Shaping an antibody against a muconolactone isomerase domain

The target was a muconolactone isomerase domain-containing protein from a Sphingobacteriaceae bacterium. Its site spanned several helices and a neighboring strand, mixing nonpolar patches with charged side chains.

Target sequence: MKDVFMIHFTLPEHFNSEMWDVIPAQRVVVNELLEKRVILNYSLDMDRRNLWGFMEGKDMAEINSIIRSFPIMKFVTVRIHELAFYDTAPVGLPELILN

The starting binder was an antibody Fv: VH: EVKLEESGGGLVQPGGSMKLSCAASGFTFEDRSMDWVRQSPEKGLEWVAEILNINNENAIHYAESVKGRFTVSRDDSKSSVYLQMNSLRAEDTGIYYCSGLTFSYWGQGTLVTVSA VL: QVVLTQSPGIMSASPGEKVTITCSASSSVYFMYWFQQKPGTSPKLWIYSTSNLASGVPARFRGSGSGTSYSLTISRMEAEDAATYYCQQGDSDPVTFGGGTKLEIK

All structures and effects on binding were a computational model's presumably reasonable guesses, and none was measured. Binder residues are labeled heavy or light, while unlabeled residues belong to the target. Numbering is sequential along each chain, without a standard antibody scheme.

At the start, heavy D35 and heavy E50 formed salt bridges with R68, while heavy R32 and heavy N56 hydrogen-bonded to the target backbone in and near the strand. Light chain aromatics lay against V22, V29, L33, S69 and P71. Each trial was made from, and compared with, the best design so far, called the parent.

Trial 1, light D93P, was favored by the calculation and gave a new parent. In the third light loop, aspartate had only grazed A61 and S65, whereas proline rested against both and against E62. Losing a negative charge beside a glutamate may have helped, as may stiffening the loop.

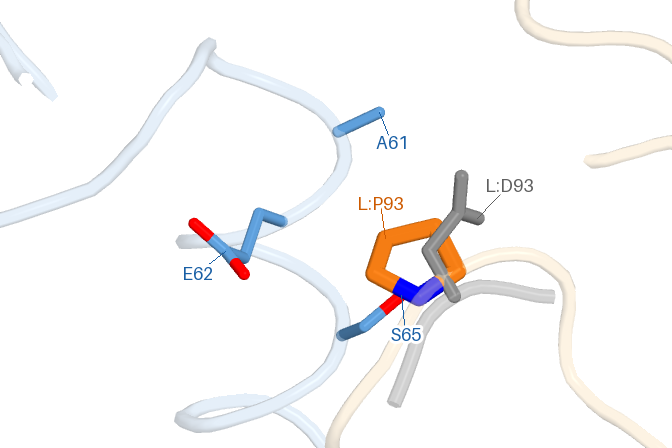
Light D93P beside A61, E62 and S65, with the old side chain gray, the new one orange and target residues blue. Dashes in these pictures mark polar contacts in a single prediction; the text counts only contacts that most of the models share.

In trial 2, heavy N56Y was predicted to be damaging and was dropped. This asparagine in the second heavy loop had hydrogen-bonded to the backbone of V78 and I80. A bulky ring probably could not replace the small amide there, although the variant could not be placed reliably on the target.

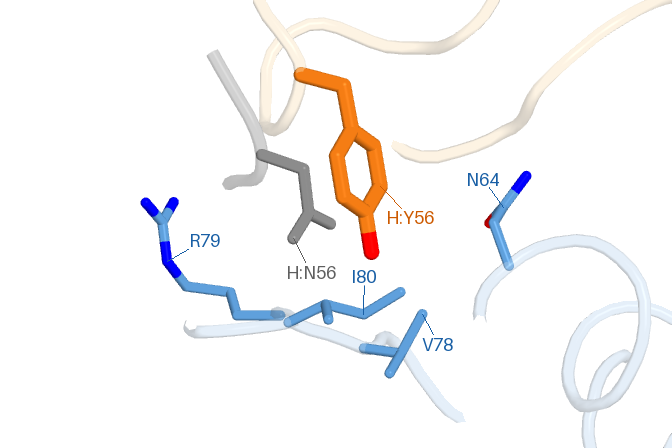
Heavy N56Y beside N64, V78, R79 and I80.

Trial 3 paired heavy L101Q with light P93D, and the calculation strongly disfavored it. Heavy L101 had touched K74, and light P93 the helix around E62. No dependable structure emerged. Undoing the proline likely contributed, leaving the glutamine's share unknown.

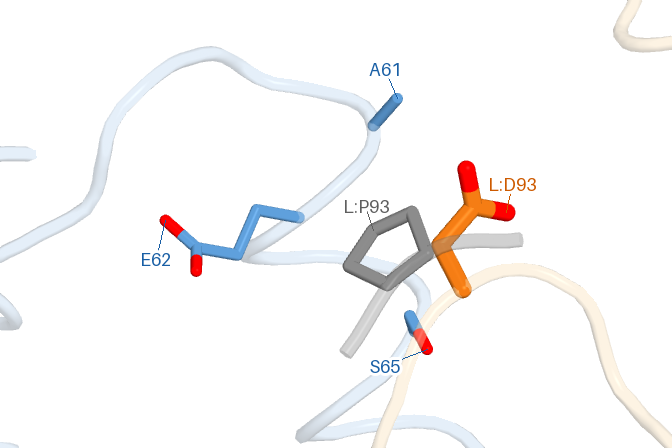
Light P93D beside A61, E62 and S65.

Heavy S104D, in trial 4, was predicted to be advantageous and was kept. The serine, in the third heavy loop, had lacked a consistent partner, but aspartate formed a salt bridge with K74. Heavy R32 also settled against K74, and heavy T102 against M73. Pairing the lysine with an opposite charge plausibly organized this corner.

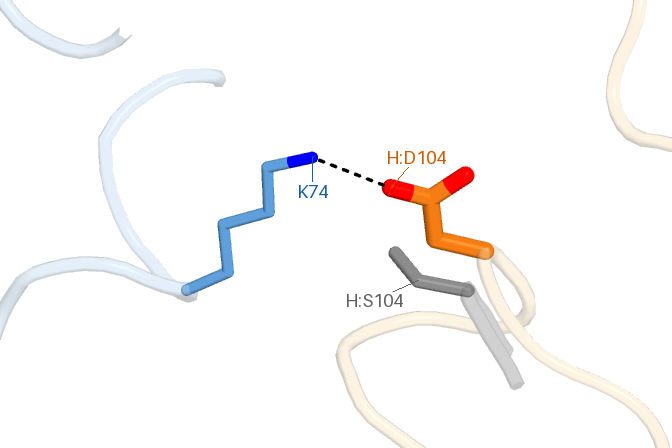
Heavy S104D beside K74.

Trial 5 combined heavy N55Q, heavy L101H, light Y48F and light S49R, and was predicted to be very damaging. In the parent, the first three touched R79, K74 and P71 respectively, and light S49 skimmed V29, S69 and P71. Arginine may have been too large and charged for that mostly nonpolar spot, but the new arrangement was too uncertain to assign blame.

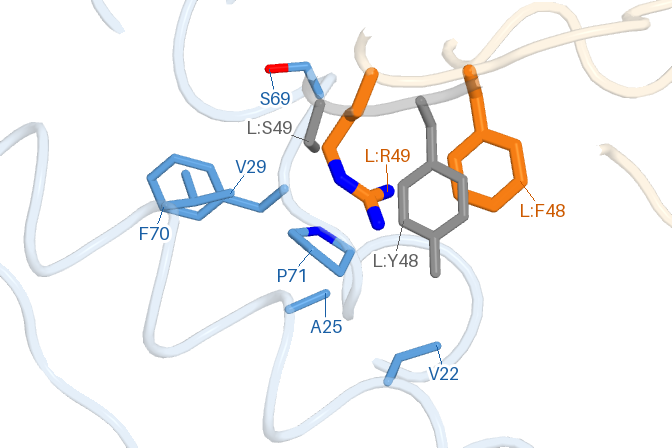
Light S49R and light Y48F among V22, A25, V29, S69, F70 and P71.

Trial 6 made heavy D31S, heavy T102I, light F31A and light S49T, a set the calculation strongly disfavored. Heavy D31 had touched T77, heavy T102 had met R68, S69 and M73, and light F31 had covered V29, E32 and L33. Removing that ring was one plausible cost, but no trustworthy complex was available to show it.

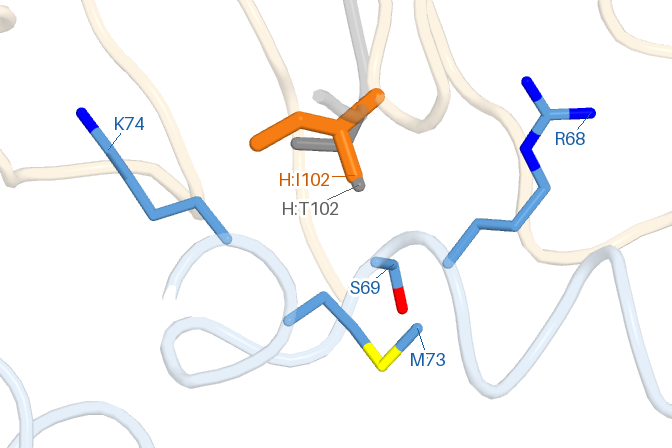
Heavy T102I beside R68, S69, M73 and K74.

In trial 7, heavy R32K with light Y30R was predicted to be damaging. Heavy R32 had hydrogen-bonded to the backbone of M73, K74 and V76, while lysine, lacking arginine's broad array of donors, held only V76. Light Y30 had lain across L33, K36 and V38, a patch its replacement merely brushed. Either loss in these first loops could have mattered.

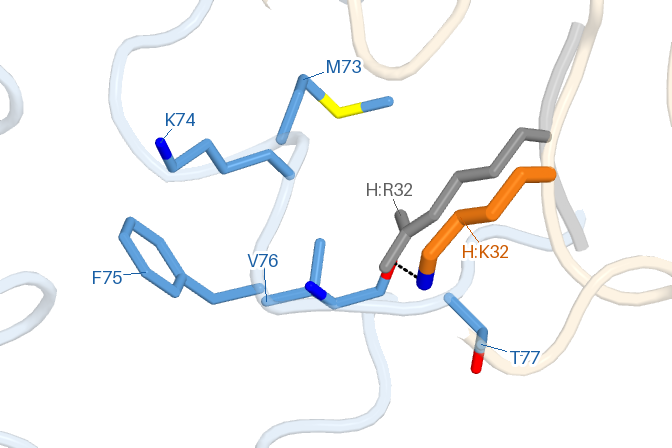
Heavy R32K beside M73, K74, F75, V76 and T77.

Trial 8, heavy D31K alone, was disfavored by the calculation. Both side chains touched T77, while elsewhere heavy N55 lost R79 and heavy N56 gained a bond to the V78 backbone. These contacts did not clearly explain the result, though a positive charge may have suited a stretch carrying K74 and R79 poorly.

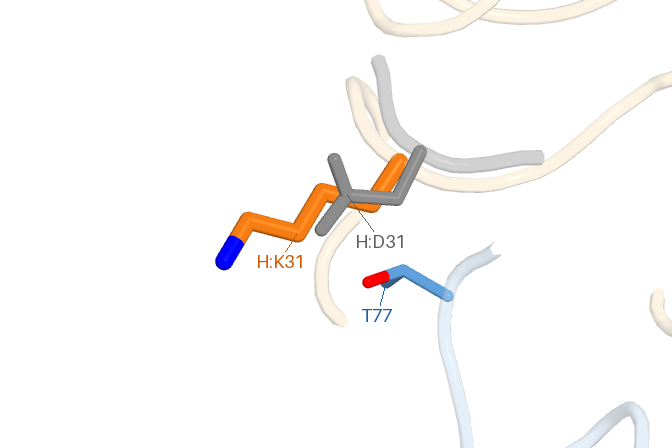
Heavy D31K beside T77.

Trial 9 brought together heavy L101G, light S49V, light N52F and light D91E. The calculation favored them, and all four entered the parent. In the second light loop, valine lay against V28, V29 and P71, where serine had made little contact, and phenylalanine covered P24, A25 and V28, where asparagine had met only A25. Light E91 reached I66, and heavy G101 traded leucine's K74 contact for a hydrogen bond from its own backbone to R68. Heavy R32 lost its bonds to M73 and V76. Burying nonpolar helix surface was an attractive explanation, but no change was isolated.

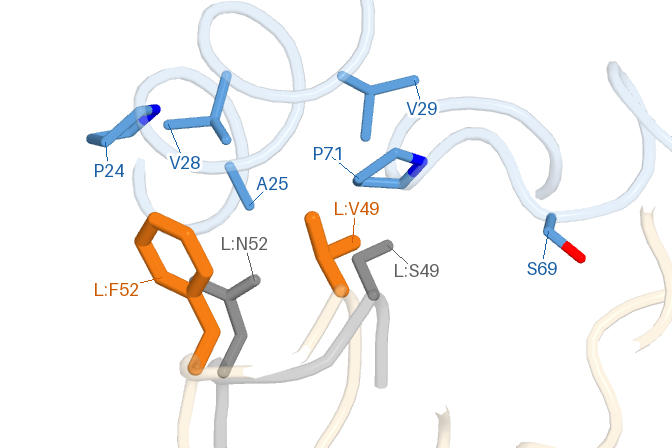
Light S49V and light N52F among P24, A25, V28, V29, S69 and P71.

Trial 10, comprising heavy D31K, heavy N55D, light F52N and light E91D, was predicted to be severely damaging. The light reversions largely withdrew from P24, A25, V28 and I66. Heavy D55 lost asparagine's hydrogen bond to the I80 backbone and scarcely reached R79, while heavy K31 stayed on T77. Several costs probably added up.

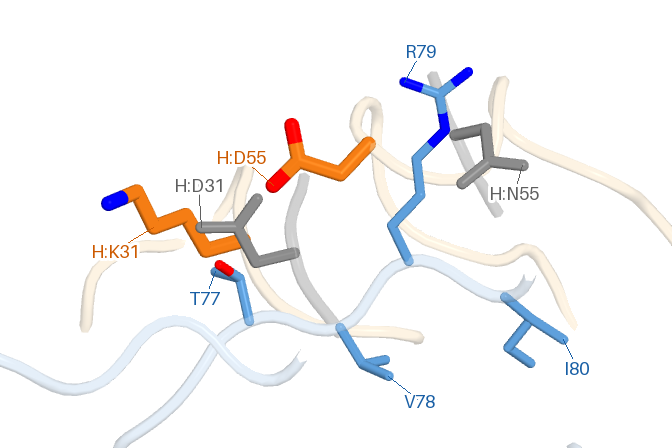
Heavy N55D and heavy D31K beside T77, V78, R79 and I80.

In trial 11, heavy N55G was predicted to be tolerated, with no real gain, so the parent stood. Glycine gave up the I80 backbone bond and most contact with R79. Those interactions apparently contributed little, or glycine's flexibility made up for them.

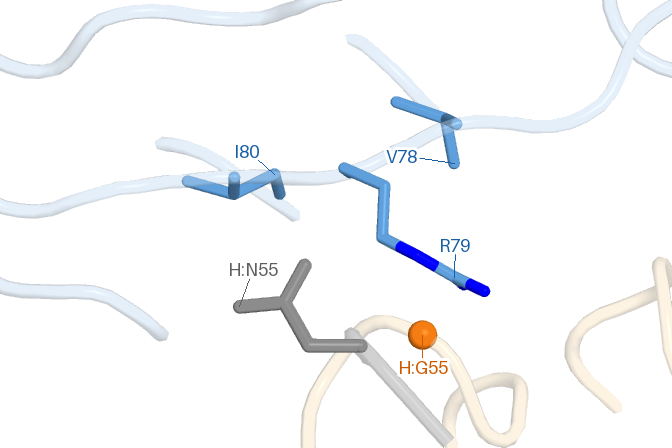
Heavy N55G beside V78, R79 and I80.

Heavy G101S and light Y48R, in trial 12, were disfavored by the calculation. Serine preserved the backbone bond to R68. At the light framework position, arginine kept tyrosine's contact with P71 but lost A25. The salt bridge from heavy D104 to K74 also disappeared, and these losses may have outweighed new light chain hydrogen bonds to S65 and S69.

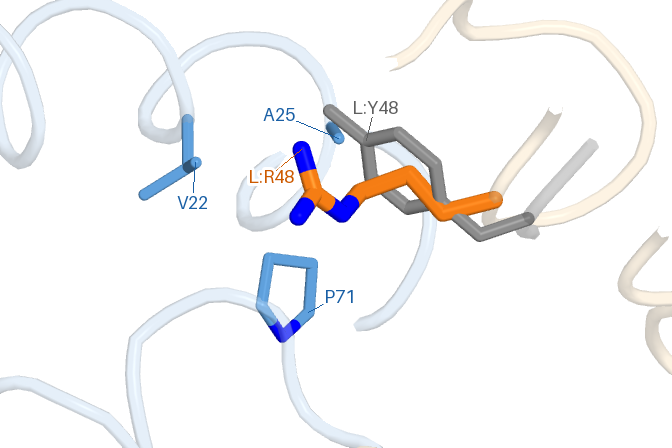
Light Y48R beside V22, A25 and P71.

Trial 13 joined heavy L52H with heavy N56V, which were predicted to be tolerated but were not kept. Histidine leaned on N64 as leucine had. Heavy N56 by now hardly reached the target, and valine did little more, consistent with a neutral result.

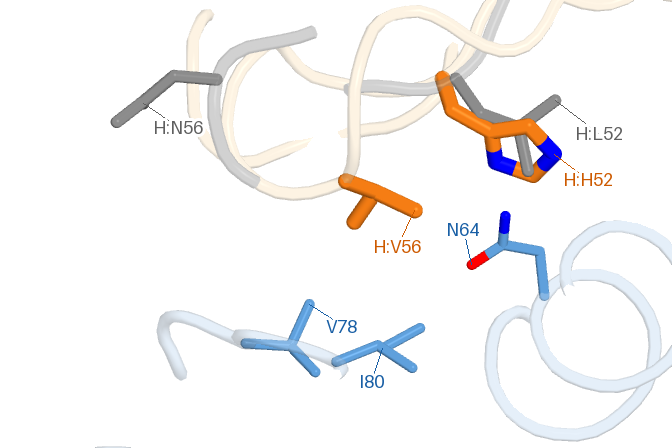
Heavy N56V and heavy L52H beside N64, V78 and I80, with the old binder overlaid on the new pose.

Trial 14, light G90Q with light V95I, was predicted to be advantageous, and both changes were carried forward. Glycine in the third light loop had only skirted S65 and I66, whereas glutamine reached S69 and hydrogen-bonded to it. Light E91 also gained contact with S69. Light I95, like valine, remained at the fringe of R68. The contacts pointed to the amide meeting a polar partner, although neither change was tested alone.

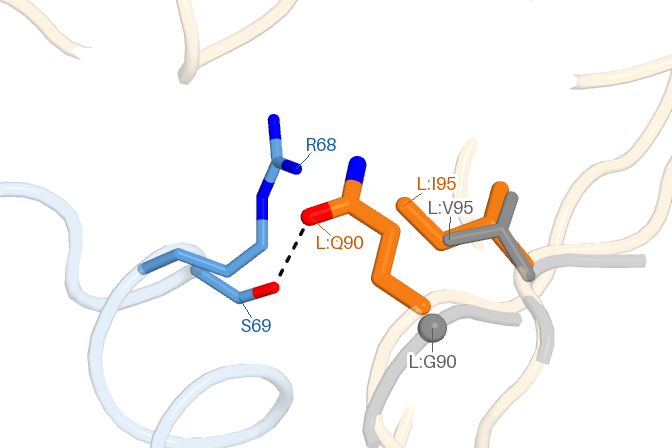
Light G90Q and light V95I beside R68 and S69.

In trial 15, heavy N56G came out neutral in the calculation, leaving the parent in place. Asparagine had no persistent contact, and glycine only approached R79. Hydrogen bonding with R68 shifted from heavy G101 to heavy T102, perhaps an even exchange.

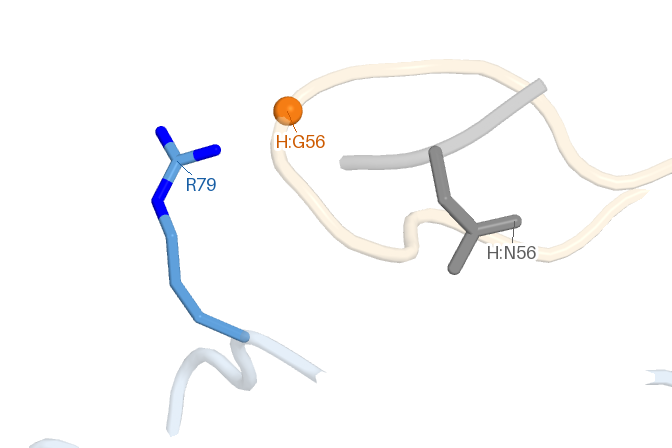
Heavy N56G beside R79, with the old binder overlaid on the new pose.

Trial 16 introduced heavy D31L and light Y30I, and was strongly disfavored by the calculation. Leucine sat more closely on T77 than aspartate had, but removed a negative charge. Isoleucine touched E32 and K36, abandoning tyrosine's contacts with L33 and V38. The shorter side chain probably could not span that nonpolar patch, though either change might have been costly.

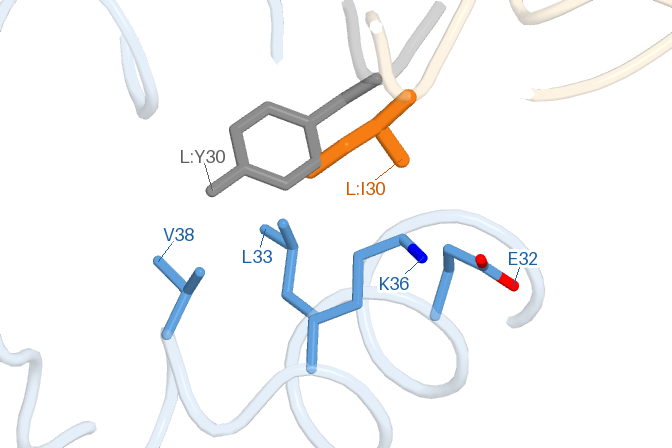
Light Y30I beside E32, L33, K36 and V38.

Light V49L, in trial 17, was predicted to be highly damaging. Leucine kept valine's contact with V29 and added P71, yet light Y48 lost A25, light F52 lost P24 and light E91 lost S69. One extra carbon may have wedged these neighbors away from the target, a cost that new heavy chain contacts with N64 and I80 did not repay.

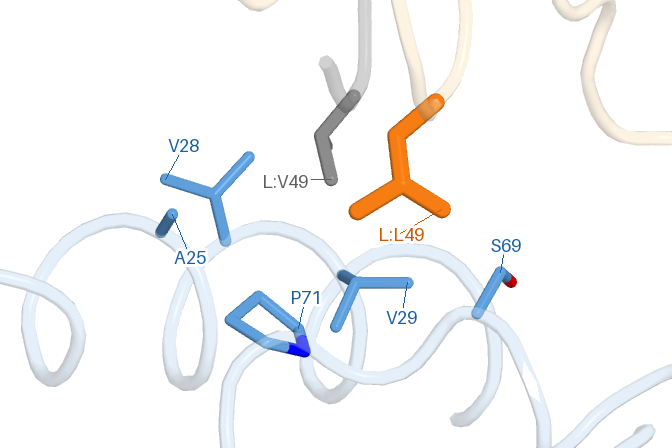
Light V49L among A25, V28, V29, S69 and P71.

Trial 18 combined heavy R32Y, heavy N56Q, light F52N and light Q90G, and the calculation strongly disfavored the set. Heavy Y32 stayed on K74 and bonded to its backbone, while heavy Q56 gained a hydrogen bond to N64 and contact with V78. The light reversions, however, surrendered P24, V28 and the glutamine's bond to S69. Those losses plausibly outweighed the added heavy chain bonds.

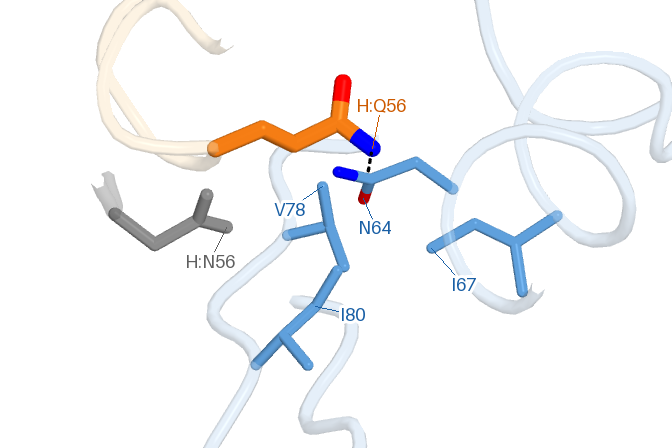
Heavy N56Q beside N64, I67, V78 and I80, with the old binder overlaid on the new pose.

The best design overall came from trial 14. It carried heavy L101G and S104D together with light S49V, N52F, G90Q, D91E, D93P and V95I. The calculation strongly favored it over the start and modelled its interface with confidence.

Final sequence: VH: EVKLEESGGGLVQPGGSMKLSCAASGFTFEDRSMDWVRQSPEKGLEWVAEILNINNENAIHYAESVKGRFTVSRDDSKSSVYLQMNSLRAEDTGIYYCSGGTFDYWGQGTLVTVSA VL: QVVLTQSPGIMSASPGEKVTITCSASSSVYFMYWFQQKPGTSPKLWIYVTSFLASGVPARFRGSGSGTSYSLTISRMEAEDAATYYCQQQESPPITFGGGTKLEIK

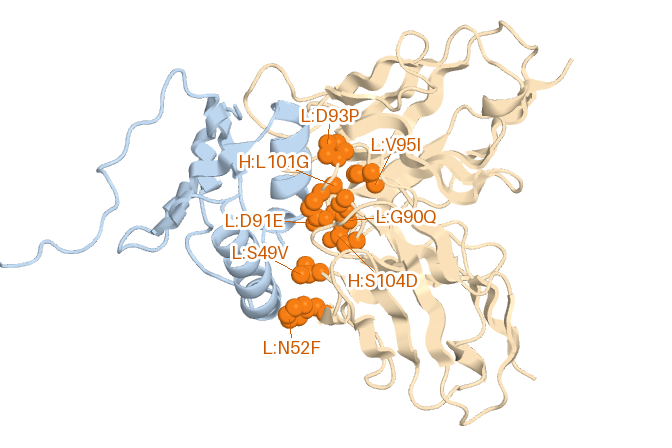
The final complex, with the target pale blue, the binder pale orange and side chains differing from the start as orange spheres.

For this target, the predictions favored acidic side chains facing the basic ones: heavy D35 and heavy E50 at R68, and heavy D104 at K74. Heavy F103 and the backbone of heavy G101 further enclosed R68. On the helices, the favored designs offered aromatic rings at light 30, 31, 48 and 52, a compact valine at light 49, proline at light 93, and glutamine at light 90 to meet S69. Among the gains, only light P93 and heavy D104 were established singly. Heavy 55 and 56 each accepted glycine in later parents and seemed to carry little of the interface.

The predictions argued against leucine at light 49, lysine at heavy 31 and tyrosine at heavy 56. With less certainty, since the changes came in groups, they also argued against removing the light chain's aromatic rings. Added contacts were no guarantee of better predicted binding when established ones were lost along the way.